# Designing a minibinder for a Rhodobiaceae cytochrome c

Our target is cytochrome c from a Rhodobiaceae bacterium.

Target sequence: MRMKLSVAACLIALATAALAHQGASGVVKKRMELMKDTAQHMKSIAGMVSGKSELDTGSLTASAQTIAAHAGDIPDLFPEGSLHDPSEALPKIWEEWEDFTMLANDLSERAEQLAAVADDGASAADLQAAFGKVGETCKSCHTDFRLKKQ

Starting binder: MFDFSVFDDFEPDDEIDPEVLYESLRRYSEYASFDSAFVADAYEYLEEHGTQEDLDRLEDIVDEAYDYMGRF

Predicted structure:
Amino acid sequence: MRMKLSVAACLIALATAALAHQGASGVVKKRMELMKDTAQHMKSIAGMVSGKSELDTGSLTASAQTIAAHAGDIPDLFPEGSLHDPSEALPKIWEEWEDFTMLANDLSERAEQLAAVADDGASAADLQAAFGKVGETCKSCHTDFRLKKQ
Amino acid sequence: MFDFSVFDDFEPDDEIDPEVLYESLRRYSEYASFDSAFVADAYEYLEEHGTQEDLDRLEDIVDEAYDYMGRF
């Protein structure tokens, strides 16, 4: 009898957690989730190349491949007119669409290069260099196309 | 080579001010050019000379920096 109340409380808590992301909908929600997942993979790779976590070449390769796949999806997640709260994307994206999509393609290419370097069993220095190129692409895109926090 | 210039303003026995570390990491993560060598050196230094509380603070700062990196 007590288990029924506990199950209902768990379902309510799960629904409440899902509602905590309320405020983004449609394609804006999807691209924000993609960017968050990309950052989580960046963090995982950073932990391995910094020595914070054990280097697992298979896991690093898989994370880099996920970043590359996410980068390939970016152009489809920014249809014109899709700018609304809580997105921090700038309207400059559609004014400079070719540059924006070129950066997305660069990210995908550099993430694939990182995956290849990791799969080949490269040194920590080579991994750090390839990872740095991925991070520089994130920086370039955010510098031009994301609202800056003061 | 580890560069602790962000720590130059602190006494050897002082706790690392997480706001100074956070601002340094946030600047790099805002530009998505995290210096993984710097982060590696910070973890190595705190593993040898810091407390578990210092390591936990560094981890929280790194987590927050990556959360910011994922905003778009």

Every structure and binding outcome here was computed; none was measured.

## The binder's C-terminal end

We began with Phe72Glu. The binder's last residue nestled among the target's Met35, Phe78, Ile93 and Phe145, with backbone hydrogen bonds to Ser87, Glu88 and Ala89. The mutation was predicted to be harmful, and no reliable complex emerged. Burying a carboxylate in such an oily pocket probably cost too much.

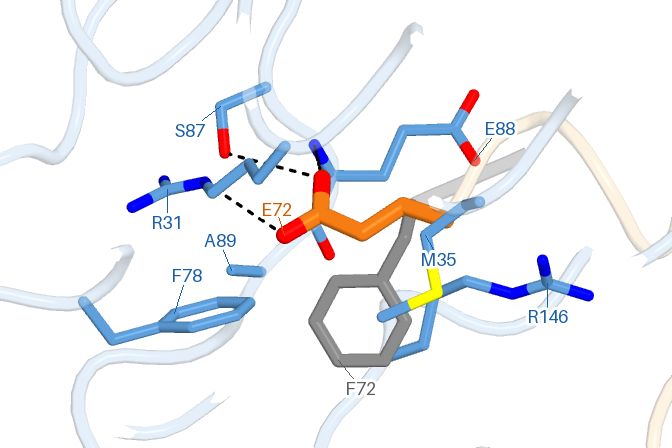
Phe72Glu near the target's Met35, Phe78 and Glu88, with the old side chain gray, the new one orange and target residues blue. In every panel, a dashed line is a polar contact in that particular model; some don't hold up in repeat predictions, and the text doesn't count them.

Next came Met69Tyr, in the binder's fourth helix, where methionine lay against the target's Ala39 and Met42. This too was predicted to be harmful. The binder could not be placed with confidence, perhaps because a rigid, hydroxyl-tipped ring suited the space poorly.

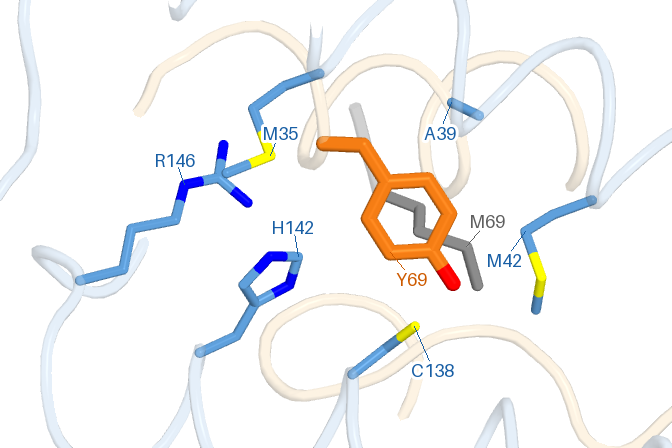
Met69Tyr beside the target's Ala39, Met42 and His142.

One turn back, Tyr66Met replaced a ring resting on the target's Met42, Lys43 and Ala46. The prediction was that it would be harmful, and the docking became uncertain. Methionine is hydrophobic, so the likely loss was tyrosine's broad, flat shape.

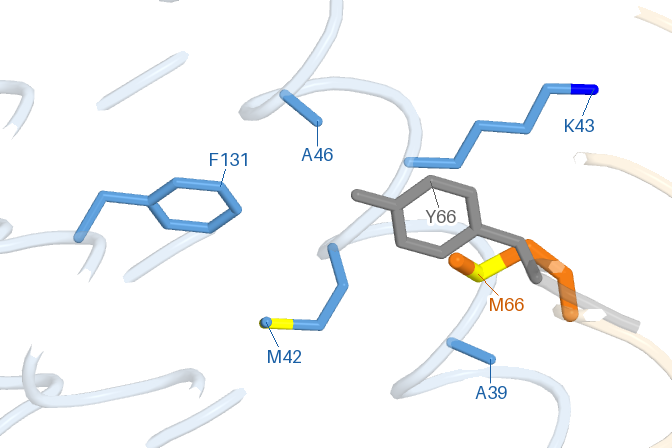
Tyr66Met with the target's Met42, Lys43 and Ala46.

## The middle loop and third helix

Ala32Gln lengthened a binder loop residue that only grazed the target's Gly135, Cys138, Lys139 and His142. It was predicted to be harmless, but no improvement. Glutamine reached Lys139, while the binder's Glu59 stopped leaning on the target's Lys52, possibly an even trade. We still had the starting design as our incumbent, the best so far.

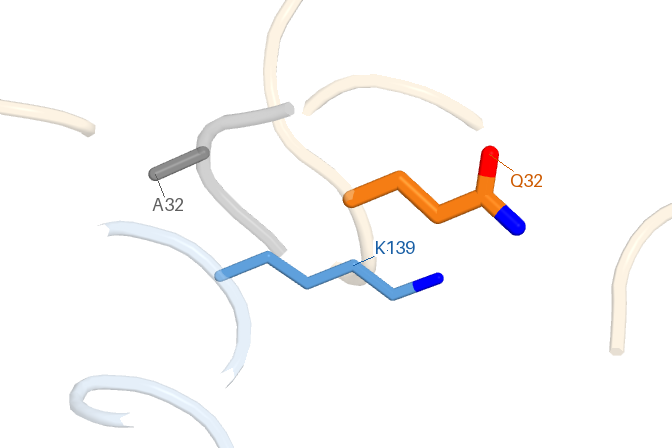
Ala32Gln near the target's Lys139, with the old binder overlaid on the new pose.

In the third helix, Ala40Gly removed a methyl group that touched the target's Ser50. The change was predicted to be neutral and was not kept. Glycine hardly met Ser50, and the same Glu59 contact went, but the binder's Ser36 settled against the target's Val49 and Ser50, which may have compensated.

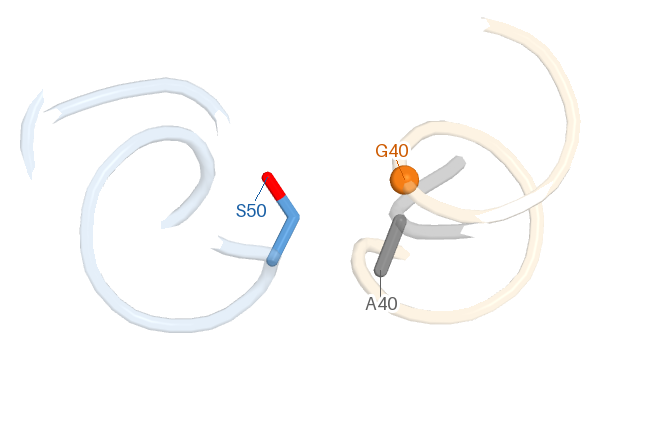
Ala40Gly opposite the target's Ser50.

Ser36Ile changed a residue in the same helix whose only partner in the incumbent was the target's Phe131. It was predicted to be very helpful, and this design became the incumbent. Isoleucine kept Phe131 and added the target's Ala46, Val49, Ser50 and Gln128. A branched hydrocarbon probably filled a largely nonpolar patch that serine had left open. Elsewhere, the salt bridge to the target's Lys43 passed from the binder's Asp63 to Asp67.

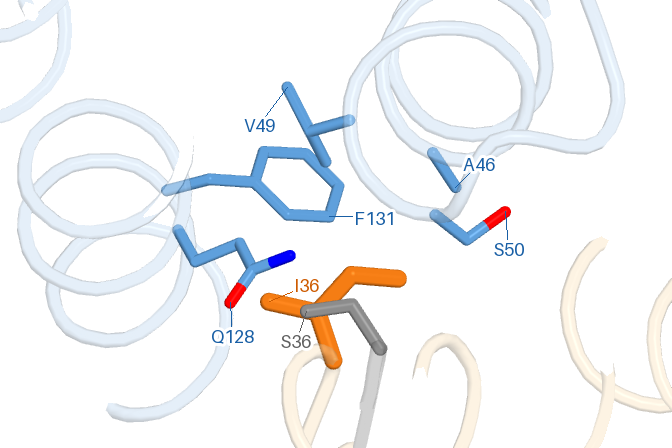
Ser36Ile among the target's Ala46, Val49, Ser50, Gln128 and Phe131.

## The fourth helix and its tail

With Ile36 in place, we tried Met69Glu. The methionine now touched the target's Met42 and Cys138. Glutamate was predicted to be very harmful, leaving no dependable binding mode. Those sulfur-bearing neighbors presumably offered a charge little in exchange for the water it would shed.

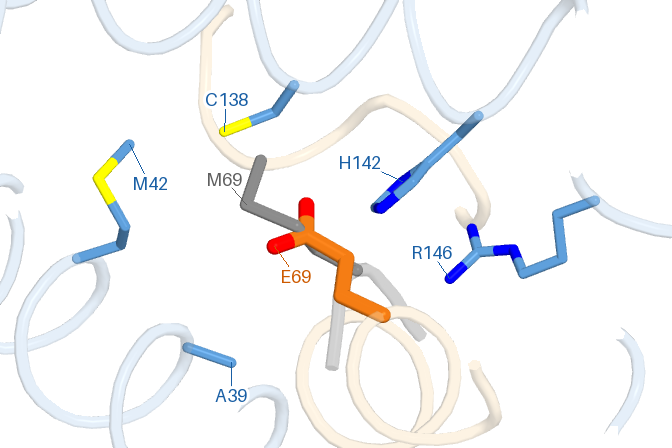
Met69Glu near the target's Met42 and Cys138.

Phe72Ala took the ring out of the pocket lined by the target's Met35, Phe78, Ile93 and Phe145. This was predicted to be harmful. Alanine touched only the target's Met32 and Met35 and kept the backbone bond to Glu88. Taken with the glutamate trial, that suggests the pocket needs nonpolar bulk, and that merely avoiding charge is insufficient.

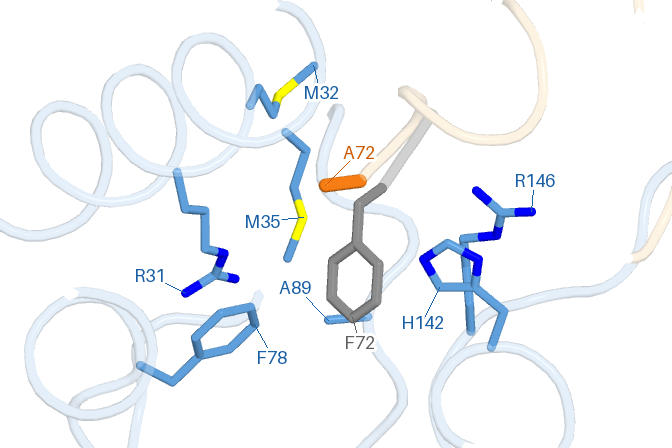
Phe72Ala with the target's Met32, Met35 and Phe78.

Gly70Phe put a ring where the binder's backbone brushed the target's Met32, Met35, Lys36 and Ala39. The models called it very harmful and offered no convincing complex. Glycine's sparse contacts may have reflected a close approach with little room for a side chain.

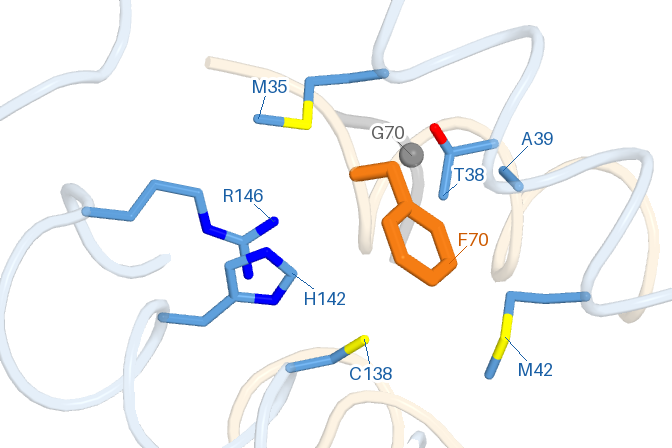
Gly70Phe beside the target's Met35, Ala39 and Met42.

Met69Leu returned us to the methionine lying against the target's Met42 and Cys138. Leucine was predicted to be very helpful and joined Ile36 in the new incumbent. It kept Met42 and exchanged Cys138 for His142. The binder also gained hydrogen bonds from Glu30 to the target's Lys149 backbone and from Asp67 to the target's Gln40, while its Tyr31 met the target's Thr143. Now compare the residues tried here: a compact, branched, nonpolar side chain apparently seated the helix better than a flexible, aromatic or charged one.

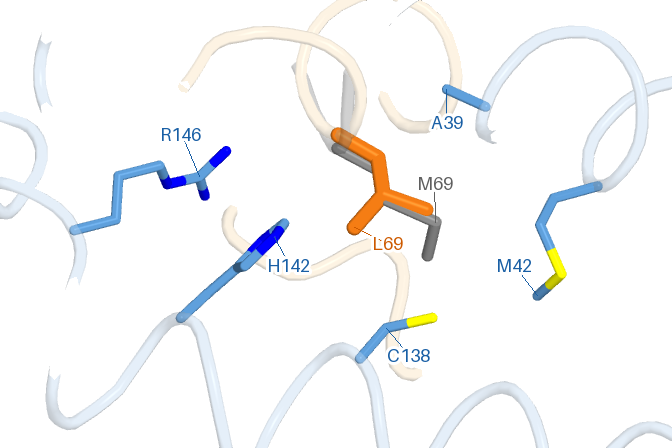
Met69Leu with the target's Met42, Cys138 and His142.

Next door, Tyr68Trp enlarged a ring that lay along the target's Arg146 and Lys149, with a backbone hydrogen bond to Arg146. It was predicted to be very harmful. Notice that tryptophan kept all those contacts. The losses were elsewhere: the binder's Glu30, Asp63 and Tyr66 gave up contacts with the target's Lys149, Lys52 and Phe131, respectively. The bigger ring may have nudged the whole binder.

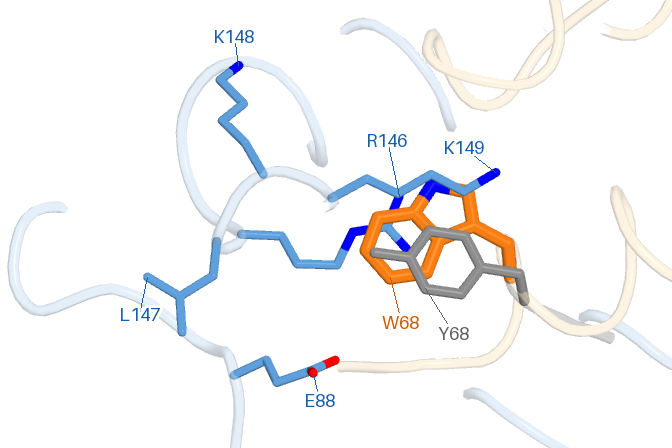
Tyr68Trp alongside the target's Arg146 and Lys149.

Arg71Gln altered a tail residue that formed a salt bridge with the target's Glu88 and a backbone hydrogen bond to Arg146. Its predicted effect was harmful. The backbone bond survived, but the Glu88 contact vanished, as did the binder's Glu30 links to the target's Lys149 and its Asp63 bridge to Lys52. The charge pair probably helped hold the tail in position.

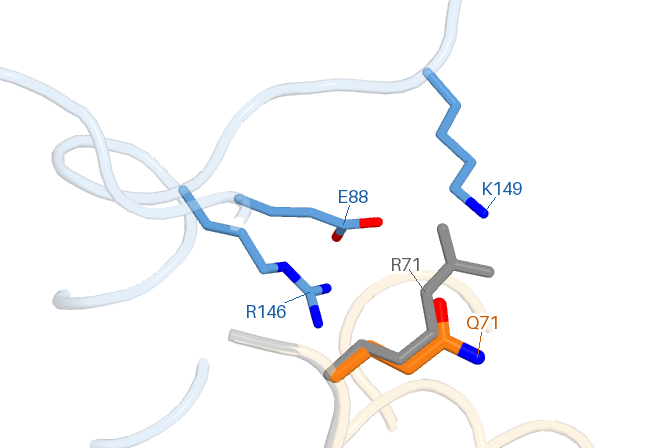
Arg71Gln near the target's Glu88 and Arg146.

Tyr66Ala cut back a side chain that now spanned the target's Met42, Lys43, Ala46 and Phe131. Alanine was predicted to be very harmful, with no trustworthy placement of the binder. Like methionine earlier, it presumably could not replace the ring's coverage.

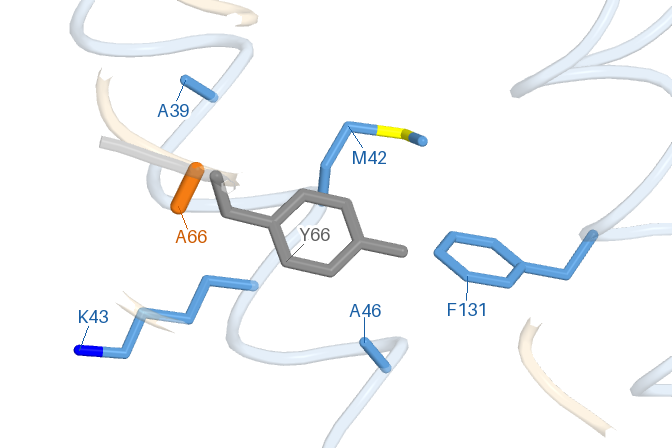
Tyr66Ala facing the target's Met42, Lys43, Ala46 and Phe131.

## Along the binder's helices

Ala37Leu enlarged a third-helix residue that scarcely reached the target's Gln128. The mutation was predicted to be very harmful. Leucine found the target's Ser50, but the binder's Glu30 lost its hydrogen bonds to the target's Arg146 and Lys149, and its Tyr31 left the target's His142. The added bulk may have shifted the binder at the expense of that loop.

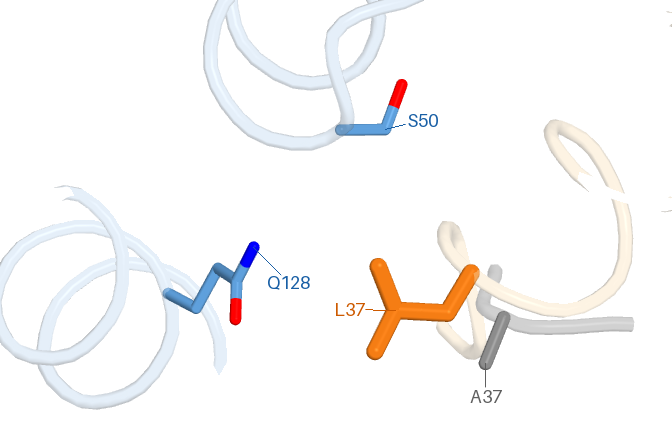
Ala37Leu near the target's Ser50 and Gln128, with the old binder superimposed on the new pose.

Farther along that helix, Tyr43Asp swapped out a ring lying against the target's Lys52. Very harmful was the prediction. Aspartate did form a salt bridge with Lys52, but the same Glu30 and Tyr31 contacts disappeared. An exposed ion pair was probably a poor substitute for a ring against the lysine's hydrocarbon stem.

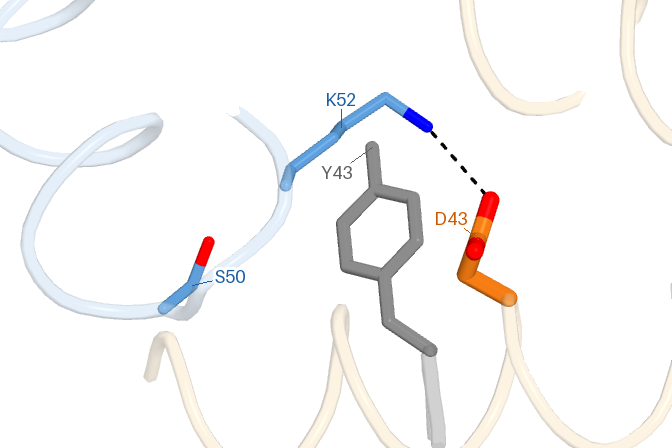
Tyr43Asp beside the target's Ser50 and Lys52.

Back in the fourth helix, Gly70Pro replaced the glycine skimming the target's Met35, Lys36 and Ala39. It was predicted to be very harmful, and the modelled complex was unreliable. Like phenylalanine, proline may have crowded this spot, and it also lacks the amide hydrogen a helix uses.

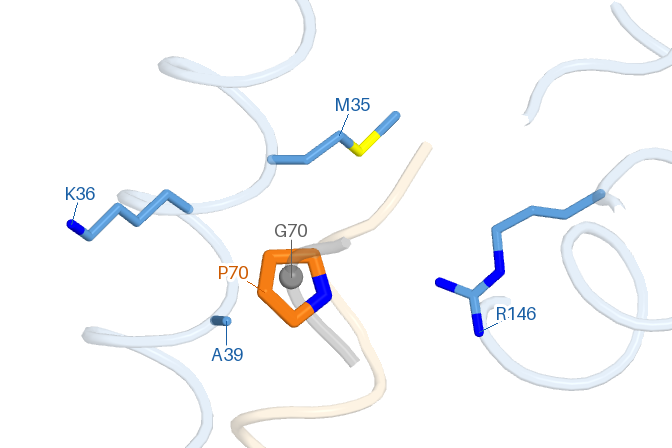
Gly70Pro near the target's Met35, Lys36 and Ala39.

Tyr43Glu put a longer acid in place of the ring on the target's Lys52. Glutamate was also predicted to be very harmful. It made the salt bridge and, like aspartate, lost the binder's Glu30 hydrogen bonds and the Tyr31 contact with the target's His142. Extra reach did not help, which again suggests that the ring mattered more than charge pairing.

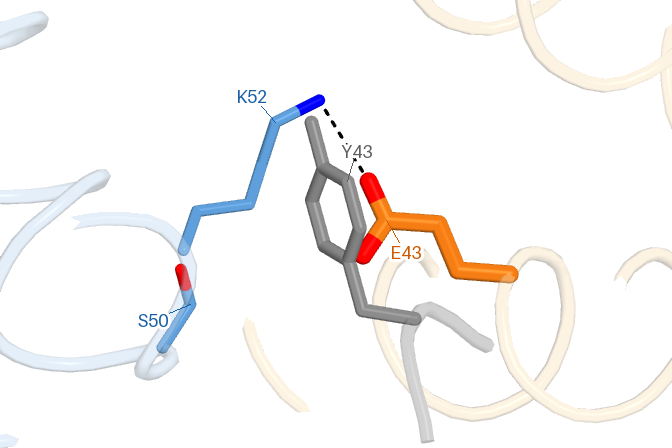
Tyr43Glu beside the target's Ser50 and Lys52.

## What this target wants

The best design was Ser36Ile + Met69Leu, predicted to bind far better than the start, with a confidently modelled interface.

Final binder: MFDFSVFDDFEPDDEIDPEVLYESLRRYSEYASFDIAFVADAYEYLEEHGTQEDLDRLEDIVDEAYDYLGRF

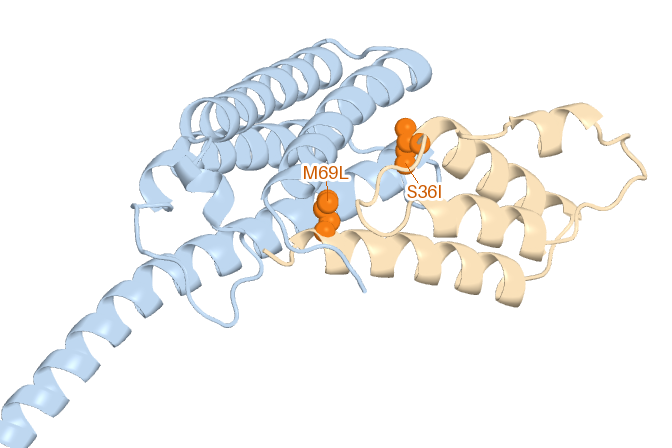
The whole final complex, with the target pale blue, the binder pale orange and the side chains that differ from the start as orange spheres.

The predictions favored well-fitted nonpolar side chains. On the binder, that meant isoleucine at 36 for the target's Val49 and Phe131 patch, leucine at 69 against Met42 and His142, and phenylalanine at 72 in the pocket around Met35 and Phe78. They favored keeping tyrosines at 43, 66 and 68, arginine at 71 for the target's Glu88, and small residues at 37 and 70. Positions 32 and 40 tolerated the substitutions tried.

They disfavored acids at binder positions 43, 69 and 72, loss of the rings at 66 and 72, larger residues at 37, 68 and 70, and tyrosine at 69. Several mutations gained or kept local contacts while the binder's Glu30 and Tyr31 loop lost its hold, so judge each mutation across the whole interface.